Nanobody substitutions against an SMI1/KNR4 family protein

The target is an SMI1/KNR4 family protein from Pseudoteredinibacter: MALNEDFEEVLEALQEIAERVPVPLDLPEHDDLVDIEEAILLPIPPIYRDFLLHASDLIIGSLEPATAADPSSHSYLADMAPEAWQRGLSRELLPICPCPEGYYAVNQDDEIVLWHFDGNTEEAAESIWHWARDIWANS

The starting binder is a nanobody, numbered sequentially along its chain: QVQLQESGGGLVQPGGSLRLSCAASGSSIALLIVGWYRQAPGKQREPVAISDILYPDEYAEPVKGRFTISRDNAQNKVYLQMNSLKPEDTAVYYCWLLNPATGEESWGQGTQVTVSS

Predicted starting complex, target first:
């Protein structure tokens, strides 16, 4: 066990810096994630499921990660993923967040890459929780 | 831009305990790597304890089992509980923060800990 598996500490830290908004976002339930997996025909990695279930209601900085509770949201994962793939993101990658240069995405080893619209891909973070601490929190 | 102020140092006998406190202002420490360093007379500053919320706390070998780092993000404070103190622990103790995204460090002014009989 190389990483602290208790994401509660990083989640609490993110919650402390998140903006308070008049109409808060909702968190998904497990069935919402099943609906998304069925729509995109790809399993959501367990660590990304935990992020969606616990942190996808947070508003932090300028980046807007995928959400899973509201199918009409512009950030809904089942819409975001096909759009990213249509733009050229590899089908082996599942997007987590659009940005001006392209998409942050999770690979099969739970690492986060930044895929650029120009076709380049670079390492971005060791996990979605590292991405949240280092990139999302500072956006 | 984060400003740090340590307190809680002092004179203590061997085997005693002290609790150091570090108050941070200017920005939240919630997502920062926090720690304590110390510098004994004539020696280089060395890490004592480091807390990163994505990893287990880390301690220098001489202090393992005796020192405990903790933080209170709501009060924006970092602590070092020092038990079973030895004369070798005599040093100026510095609070330290690192922003893992930017590499920016912040240091306190230091608080003196003296362990002597």
């Amino acid at each position: 066990m190389a990483l602290n598996e208790d994401f509660e500490e990083v989640l609490e830290a993110l919650q402390e810096i998140a903006e308070r908004v008049p109409v808060p976002l909702d968190l998904p339930e497990h069935d919402d994630l099943v609906d998304i997996e069925e729509a995109i025909l790809l399993p959501i990695p367990p660590i990304y499921r935990d992020f969606l279930l616990h942190a996808s209601d947070l508003i932090i900085g300028s980046l807007e990660p995928a959400t899973a509770a509201d199918p009409s949201s512009h950030s809904y994962l089942a819409d975001m993923a096909p759009e990213a793939w249509q733009r050229g993101l590899s089908r082996e990658l599942l997007p987590i967040c659009p940005c001006p240069e392209g998409y942050y995405a999770v690979n099969q080893d739970d690492e986060i890459v930044l895929w650029h619209f120009d076709g380049n891909t670079e390492e971005a973070a060791e996990s979605i929780w590292h991405w949240a601490r280092d990139i999302w929190a500072n956006s | 831009q984060v400003q740090l102020q340590e307190s809680g140092g002092g004179l203590v006998q061997p085997g005693g305990s002290l609790r150091l406190s570090c108050a941070a202002s200017g920005s939240s420490i919630a997502l920062l790597i926090v720690g304590w360093y110390r510098q004994a007379p004539g020696k280089q500053r060395e890490p004592v304890a480091i807390s990163d919320i994505l990893y287990p706390d880390e301690y220098a070998e001489p202090v393992k089992g005796r020192f405990t780092i903790s933080r209170d993000n709501a009060q924006n404070k970092v602590y070092l509980q020092m038990n079973s103190l030895k004369p070798e622990d005599t040093a100026v103790y510095y609070c330290w923060l690192l922003n893992p995204a930017t590499g920016e460090e912040s240091w306190g002014q230091g608080t003196q800990v003296t362990v002597s009989s």

All structures and binding outcomes here are computer predictions, and none is an experimental measurement.

1. Q: What do I53K and L54W do together in the binder's CDR2 loop?
A: Predicted affinity falls sharply. In the starting design, I53 rests against target E9 and V10, while L54 touches target V10, W129, H130 and R133 and makes a backbone hydrogen bond with target N4. The mutant cannot be placed reliably. Added charge and bulk may disrupt this nonpolar packing, but the two effects are not separated here.

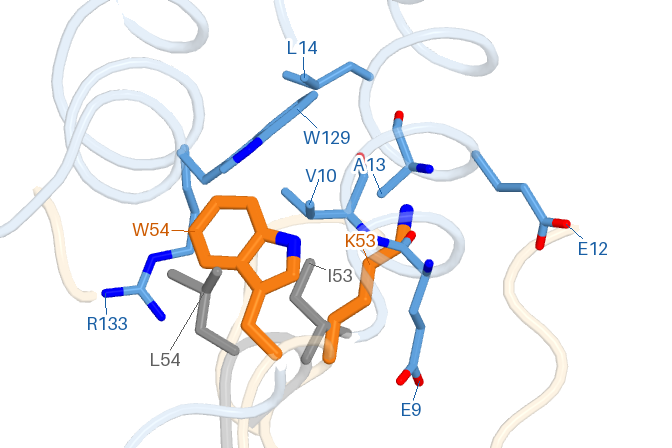
I53K and L54W overlaid on the earlier pose near target E9, V10, W129 and R133, with old side chains gray, new ones orange and target residues blue. These views use one predicted model apiece and draw its polar contacts as dashes; the discussion ignores those that don't recur across predictions.

2. Q: How does Y55H, also in CDR2, fare?
A: It comes out far behind the starting design in the prediction. Y55 lies against target L3 and hydrogen-bonds to target E126 and H130. With histidine, the binding position becomes uncertain. Histidine can form hydrogen bonds too, but it is shorter and probably cannot span the same partners.

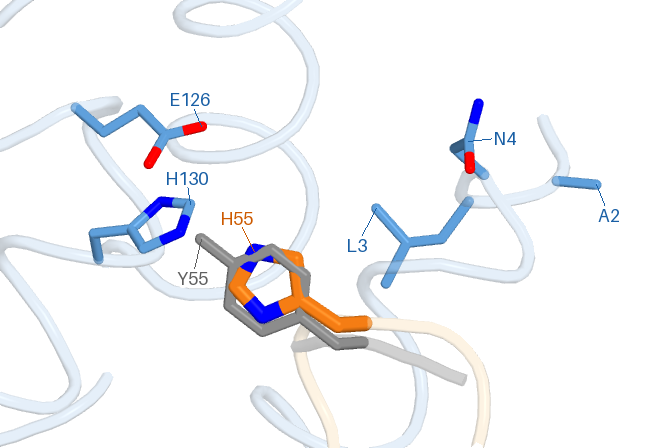
Y55H beside target L3, E126 and H130.

3. Q: What happens when the binder's CDR2 takes both D52E and Y55L?
A: The pair is predicted to diminish binding greatly. D52 originally forms a salt bridge with target R133, and the mutant has no dependable docked arrangement. Glutamate keeps the charge but extends its reach, while leucine lacks tyrosine's ring and hydrogen-bonding hydroxyl. Either substitution, or both, could be responsible.

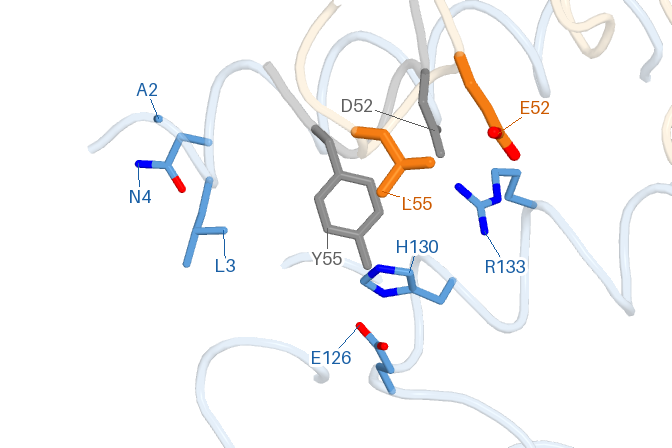
D52E and Y55L near target L3, E126, H130 and R133.

4. Q: What about S28I in the binder's CDR1, combined with D52W in CDR2?
A: Predicted affinity falls far below that of the start. S28 has no stable target contact to lose, whereas tryptophan at 52 removes the negative charge facing target R133. That makes the lost salt bridge a plausible cause, although the modelled complex is unreliable and neither substitution is tested alone.

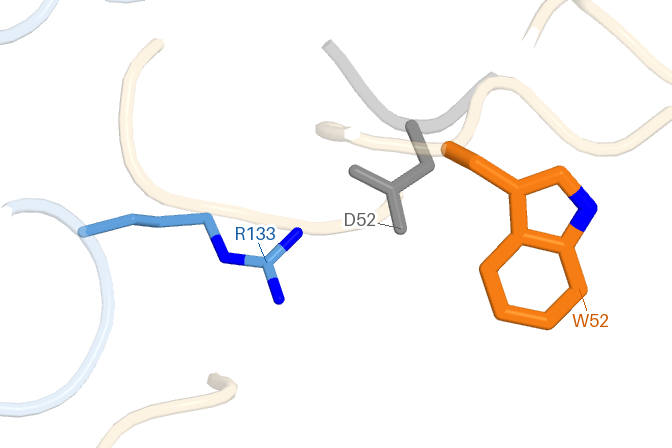
D52W overlaid on the earlier pose beside target R133.

5. Q: Does S28H alone in CDR1 make a difference?
A: It comes out behind in the prediction. Unlike serine, histidine reaches target I17. Elsewhere, binder Y55 gains packing against target H130, but binder L54 loses touch with target W129. The new contacts may come at the expense of a more valuable one, so reaching more of the target is not necessarily a gain.

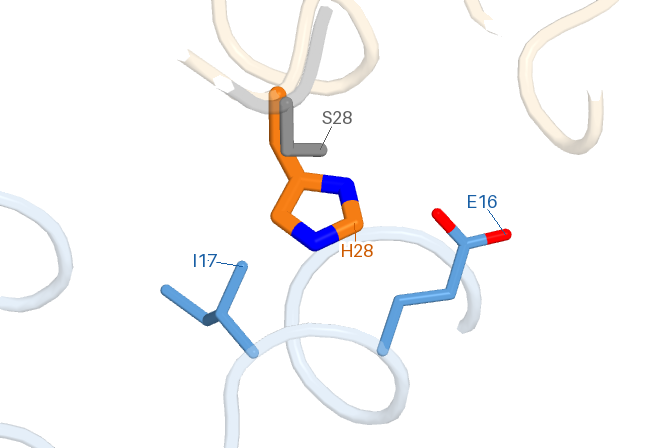
S28H near target E16 and I17.

6. Q: What does L54Y do in the binder's CDR2?
A: Predicted affinity falls steeply. Leucine sits among the target's helical residues V10, W129, H130 and R133, and no clear binding mode emerges with tyrosine. A longer, rigid ring with a polar tip probably fits poorly where a branched hydrocarbon sits.

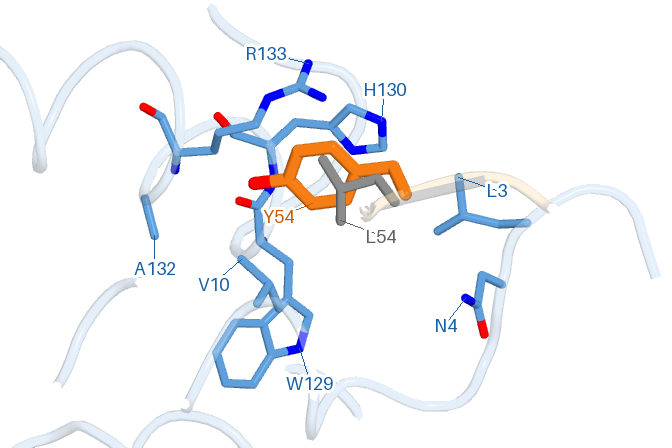
L54Y overlaid on the earlier pose among target N4, V10, W129, H130 and R133.

7. Q: How does the binder fare with L54W when I53 is left unchanged?
A: This mutant comes out far behind in the prediction. Leucine's contacts give way to an uncertain placement, perhaps because tryptophan is too large for the site. L54W is thus enough for a large predicted loss without I53K, whose own effect remains unknown.

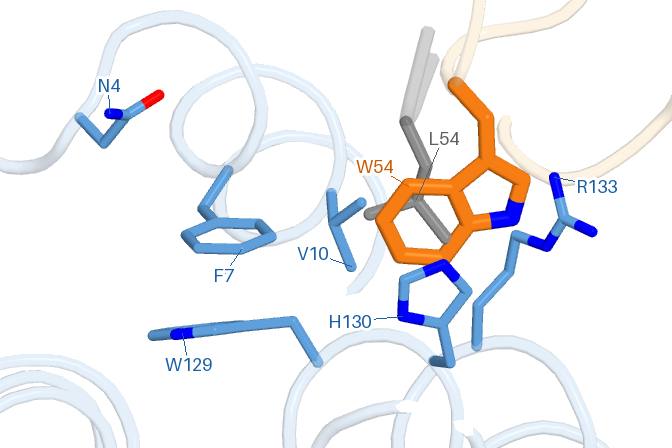
L54W among target N4, F7, V10, W129, H130 and R133.

8. Q: What does a smaller ring, L54H, do at this binder position?
A: It is predicted to diminish binding severely, and the nanobody's position on the target is unresolved. Histidine is flat and much more polar than leucine, which likely makes it a poor partner for target V10 and W129.

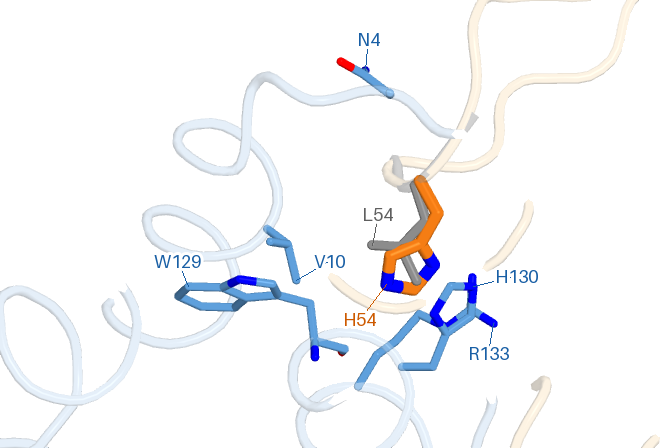
L54H overlaid on the earlier pose near target V10, W129, H130 and R133.

9. Q: What follows from pairing L54T with P100Q in the binder's CDR3?
A: Predicted affinity falls a long way, so the start remains the best design so far. P100 originally leans against target R133 and D134, but the mutant yields no trustworthy contacts to compare. Threonine offers less nonpolar surface than leucine, and glutamine removes proline's backbone constraint. Both could contribute.

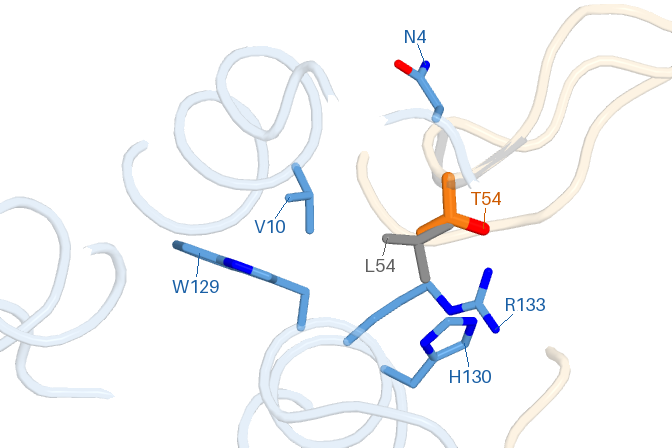
L54T overlaid on the earlier pose near target V10, W129, H130 and R133.

10. Q: What is the effect of P56L in the binder's CDR2?
A: Predicted affinity rises sharply, making this the best design so far. Proline only grazes target N4. Leucine settles against it and forms a backbone hydrogen bond with target A2, while binder I50 gains contact with target M1. Leucine has the backbone NH that proline lacks, which may let CDR2 pair with the target's N-terminal segment. P56L is carried forward.

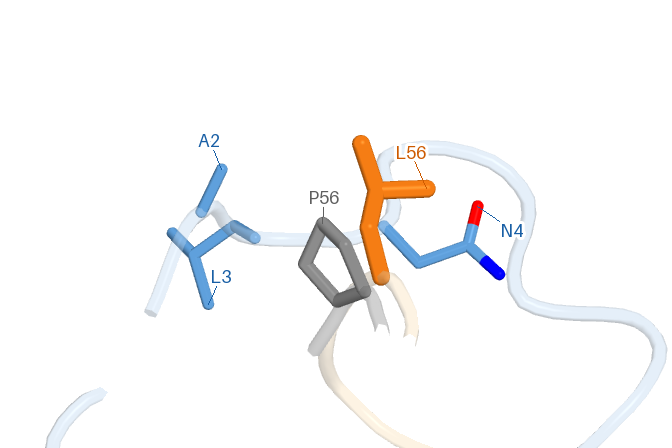
P56L beside target A2, L3 and N4.

11. Q: With P56L in place, what does A101G in the binder's CDR3 do?
A: It comes out ahead in the prediction and is kept. Alanine presses against target D134, whereas glycine only brushes D134 and N138. Binder L31, Y55 and L56 gain packing with target L14, H130 and A2, respectively, while binder I50, I53 and L56 lose it with target M1, R133 and N4. Glycine may let the loops settle differently, but the contacts do not clearly explain the gain.

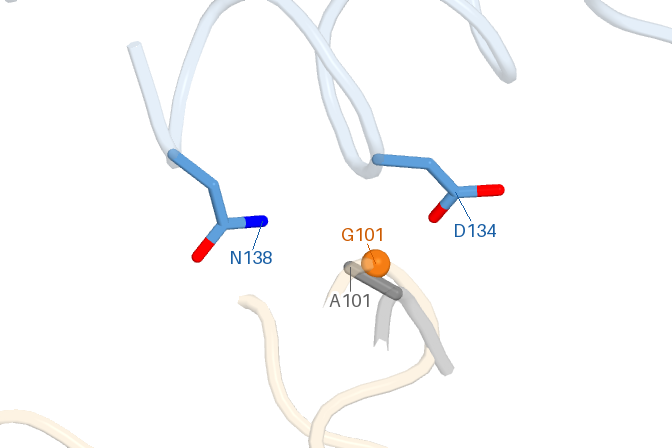
A101G near target D134 and N138.

12. Q: How does L54P affect the binder carrying P56L and A101G?
A: Predicted affinity falls far below that of the best design so far. Proline keeps the backbone hydrogen bond to target N4 and the contacts with V10 and H130. It gains target F7 but loses W129 and R133. Its compact ring probably cannot fill leucine's space, and the backbone bond alone appears insufficient.

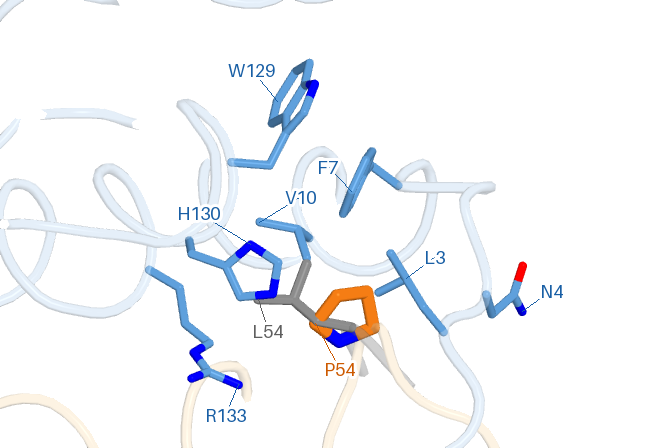
L54P among target N4, F7, V10, W129, H130 and R133.

13. Q: And L54V, made on the same binder?
A: It is predicted to diminish binding greatly. Valine also retains the bond to target N4 and touches F7, H130 and R133, but it loses target V10 and W129. Since valine is nonpolar and just one carbon smaller than leucine, reach and shape seem to matter as well as hydrophobicity.

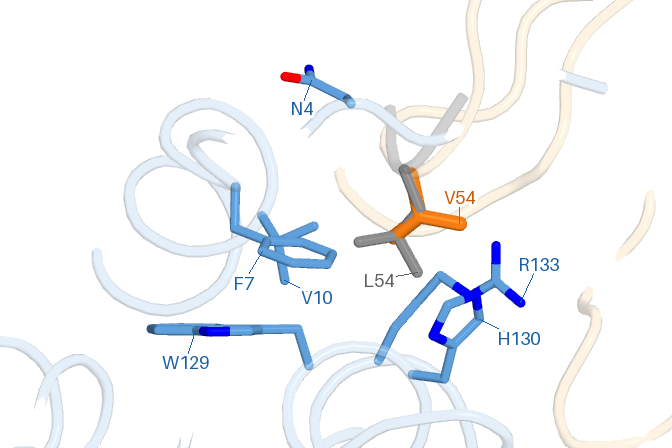
L54V among target N4, F7, V10, W129, H130 and R133.

14. Q: What comes of combining L31W in the binder's CDR1 with L56F in CDR2?
A: The pair is predicted to boost binding, and both substitutions join the best design so far. W31 keeps target I17 and R133, trades A13 and L14 for A137 and N138, and hydrogen-bonds to N138. F56 keeps the backbone bond and packing with target A2 and adds L3 and N4. Elsewhere, binder A30 reaches target E16, and binder I50 and D52 meet target M1, while binder Y55 and T102 lose packing with target H130 and N138, respectively. The broad rings may cover these surfaces better, though neither substitution can be credited alone.

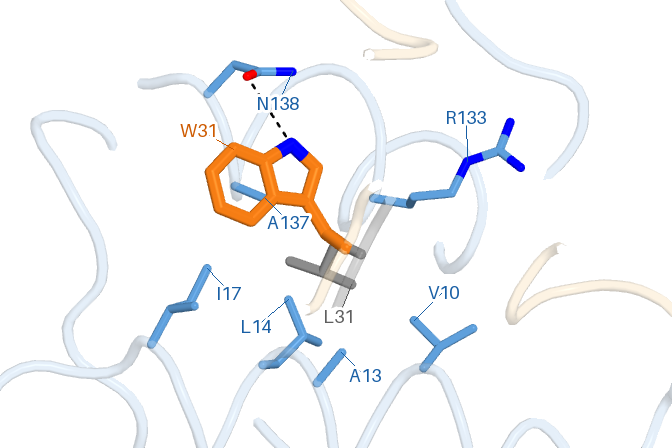
L31W near target A13, L14, I17, R133, A137 and N138.

15. Q: How does this updated binder respond to G101N in CDR3?
A: The mutant comes out far behind in the prediction, so glycine stays. G101 only skims target D134 and N138, and with asparagine the complex cannot be modelled reliably. Because glycine also outperforms alanine, a side chain here may crowd the target helix or hinder a useful loop shape.

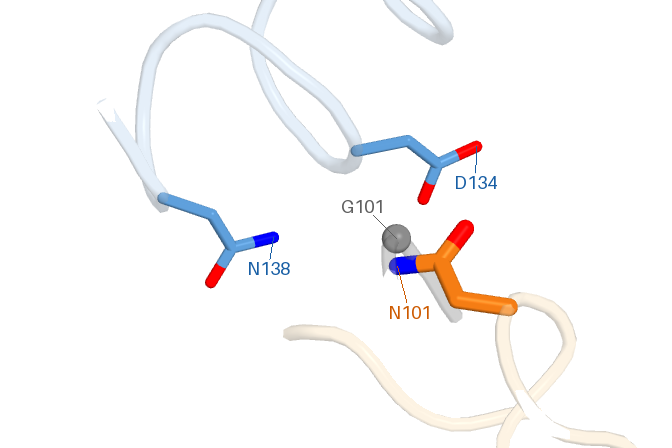
G101N beside target D134 and N138.

The best design overall carries L31W, P56F and A101G, has a confidently modelled interface, and comes out far ahead of the start in the prediction: QVQLQESGGGLVQPGGSLRLSCAASGSSIAWLIVGWYRQAPGKQREPVAISDILYFDEYAEPVKGRFTISRDNAQNKVYLQMNSLKPEDTAVYYCWLLNPGTGEESWGQGTQVTVSS

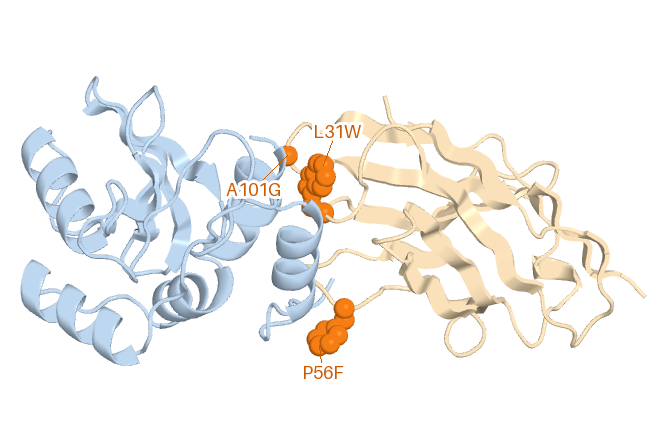
The whole final complex, with the target pale blue, the binder pale orange and the side chains that differ from the start as orange spheres.

Against this target, the predictions favor an interface built around the binder's CDR2. Position 54 calls for leucine, which in the final design touches target F7, V10, W129, H130 and R133. Nearby, the favored binder keeps I53 against target E9 and V10, acidic D52 paired with target R133, and Y55 lying along target M1 to L3 while hydrogen-bonding to H130. Binder position 56 does well with a hydrophobic residue whose backbone can bond to target A2, such as leucine or phenylalanine.

In the other loops, the predictions favor W31 reaching target A137 and N138, tested only together with F56, and glycine at 101, beside the retained P100 that meets target R133 and D134. They argue against aromatic, polar or shorter replacements for binder L54, histidine at 28 or 55, proline at 56 and asparagine at 101. Substitutions at binder 52, 53 and 100 fall behind only in combinations, so the needs of those positions are less certain.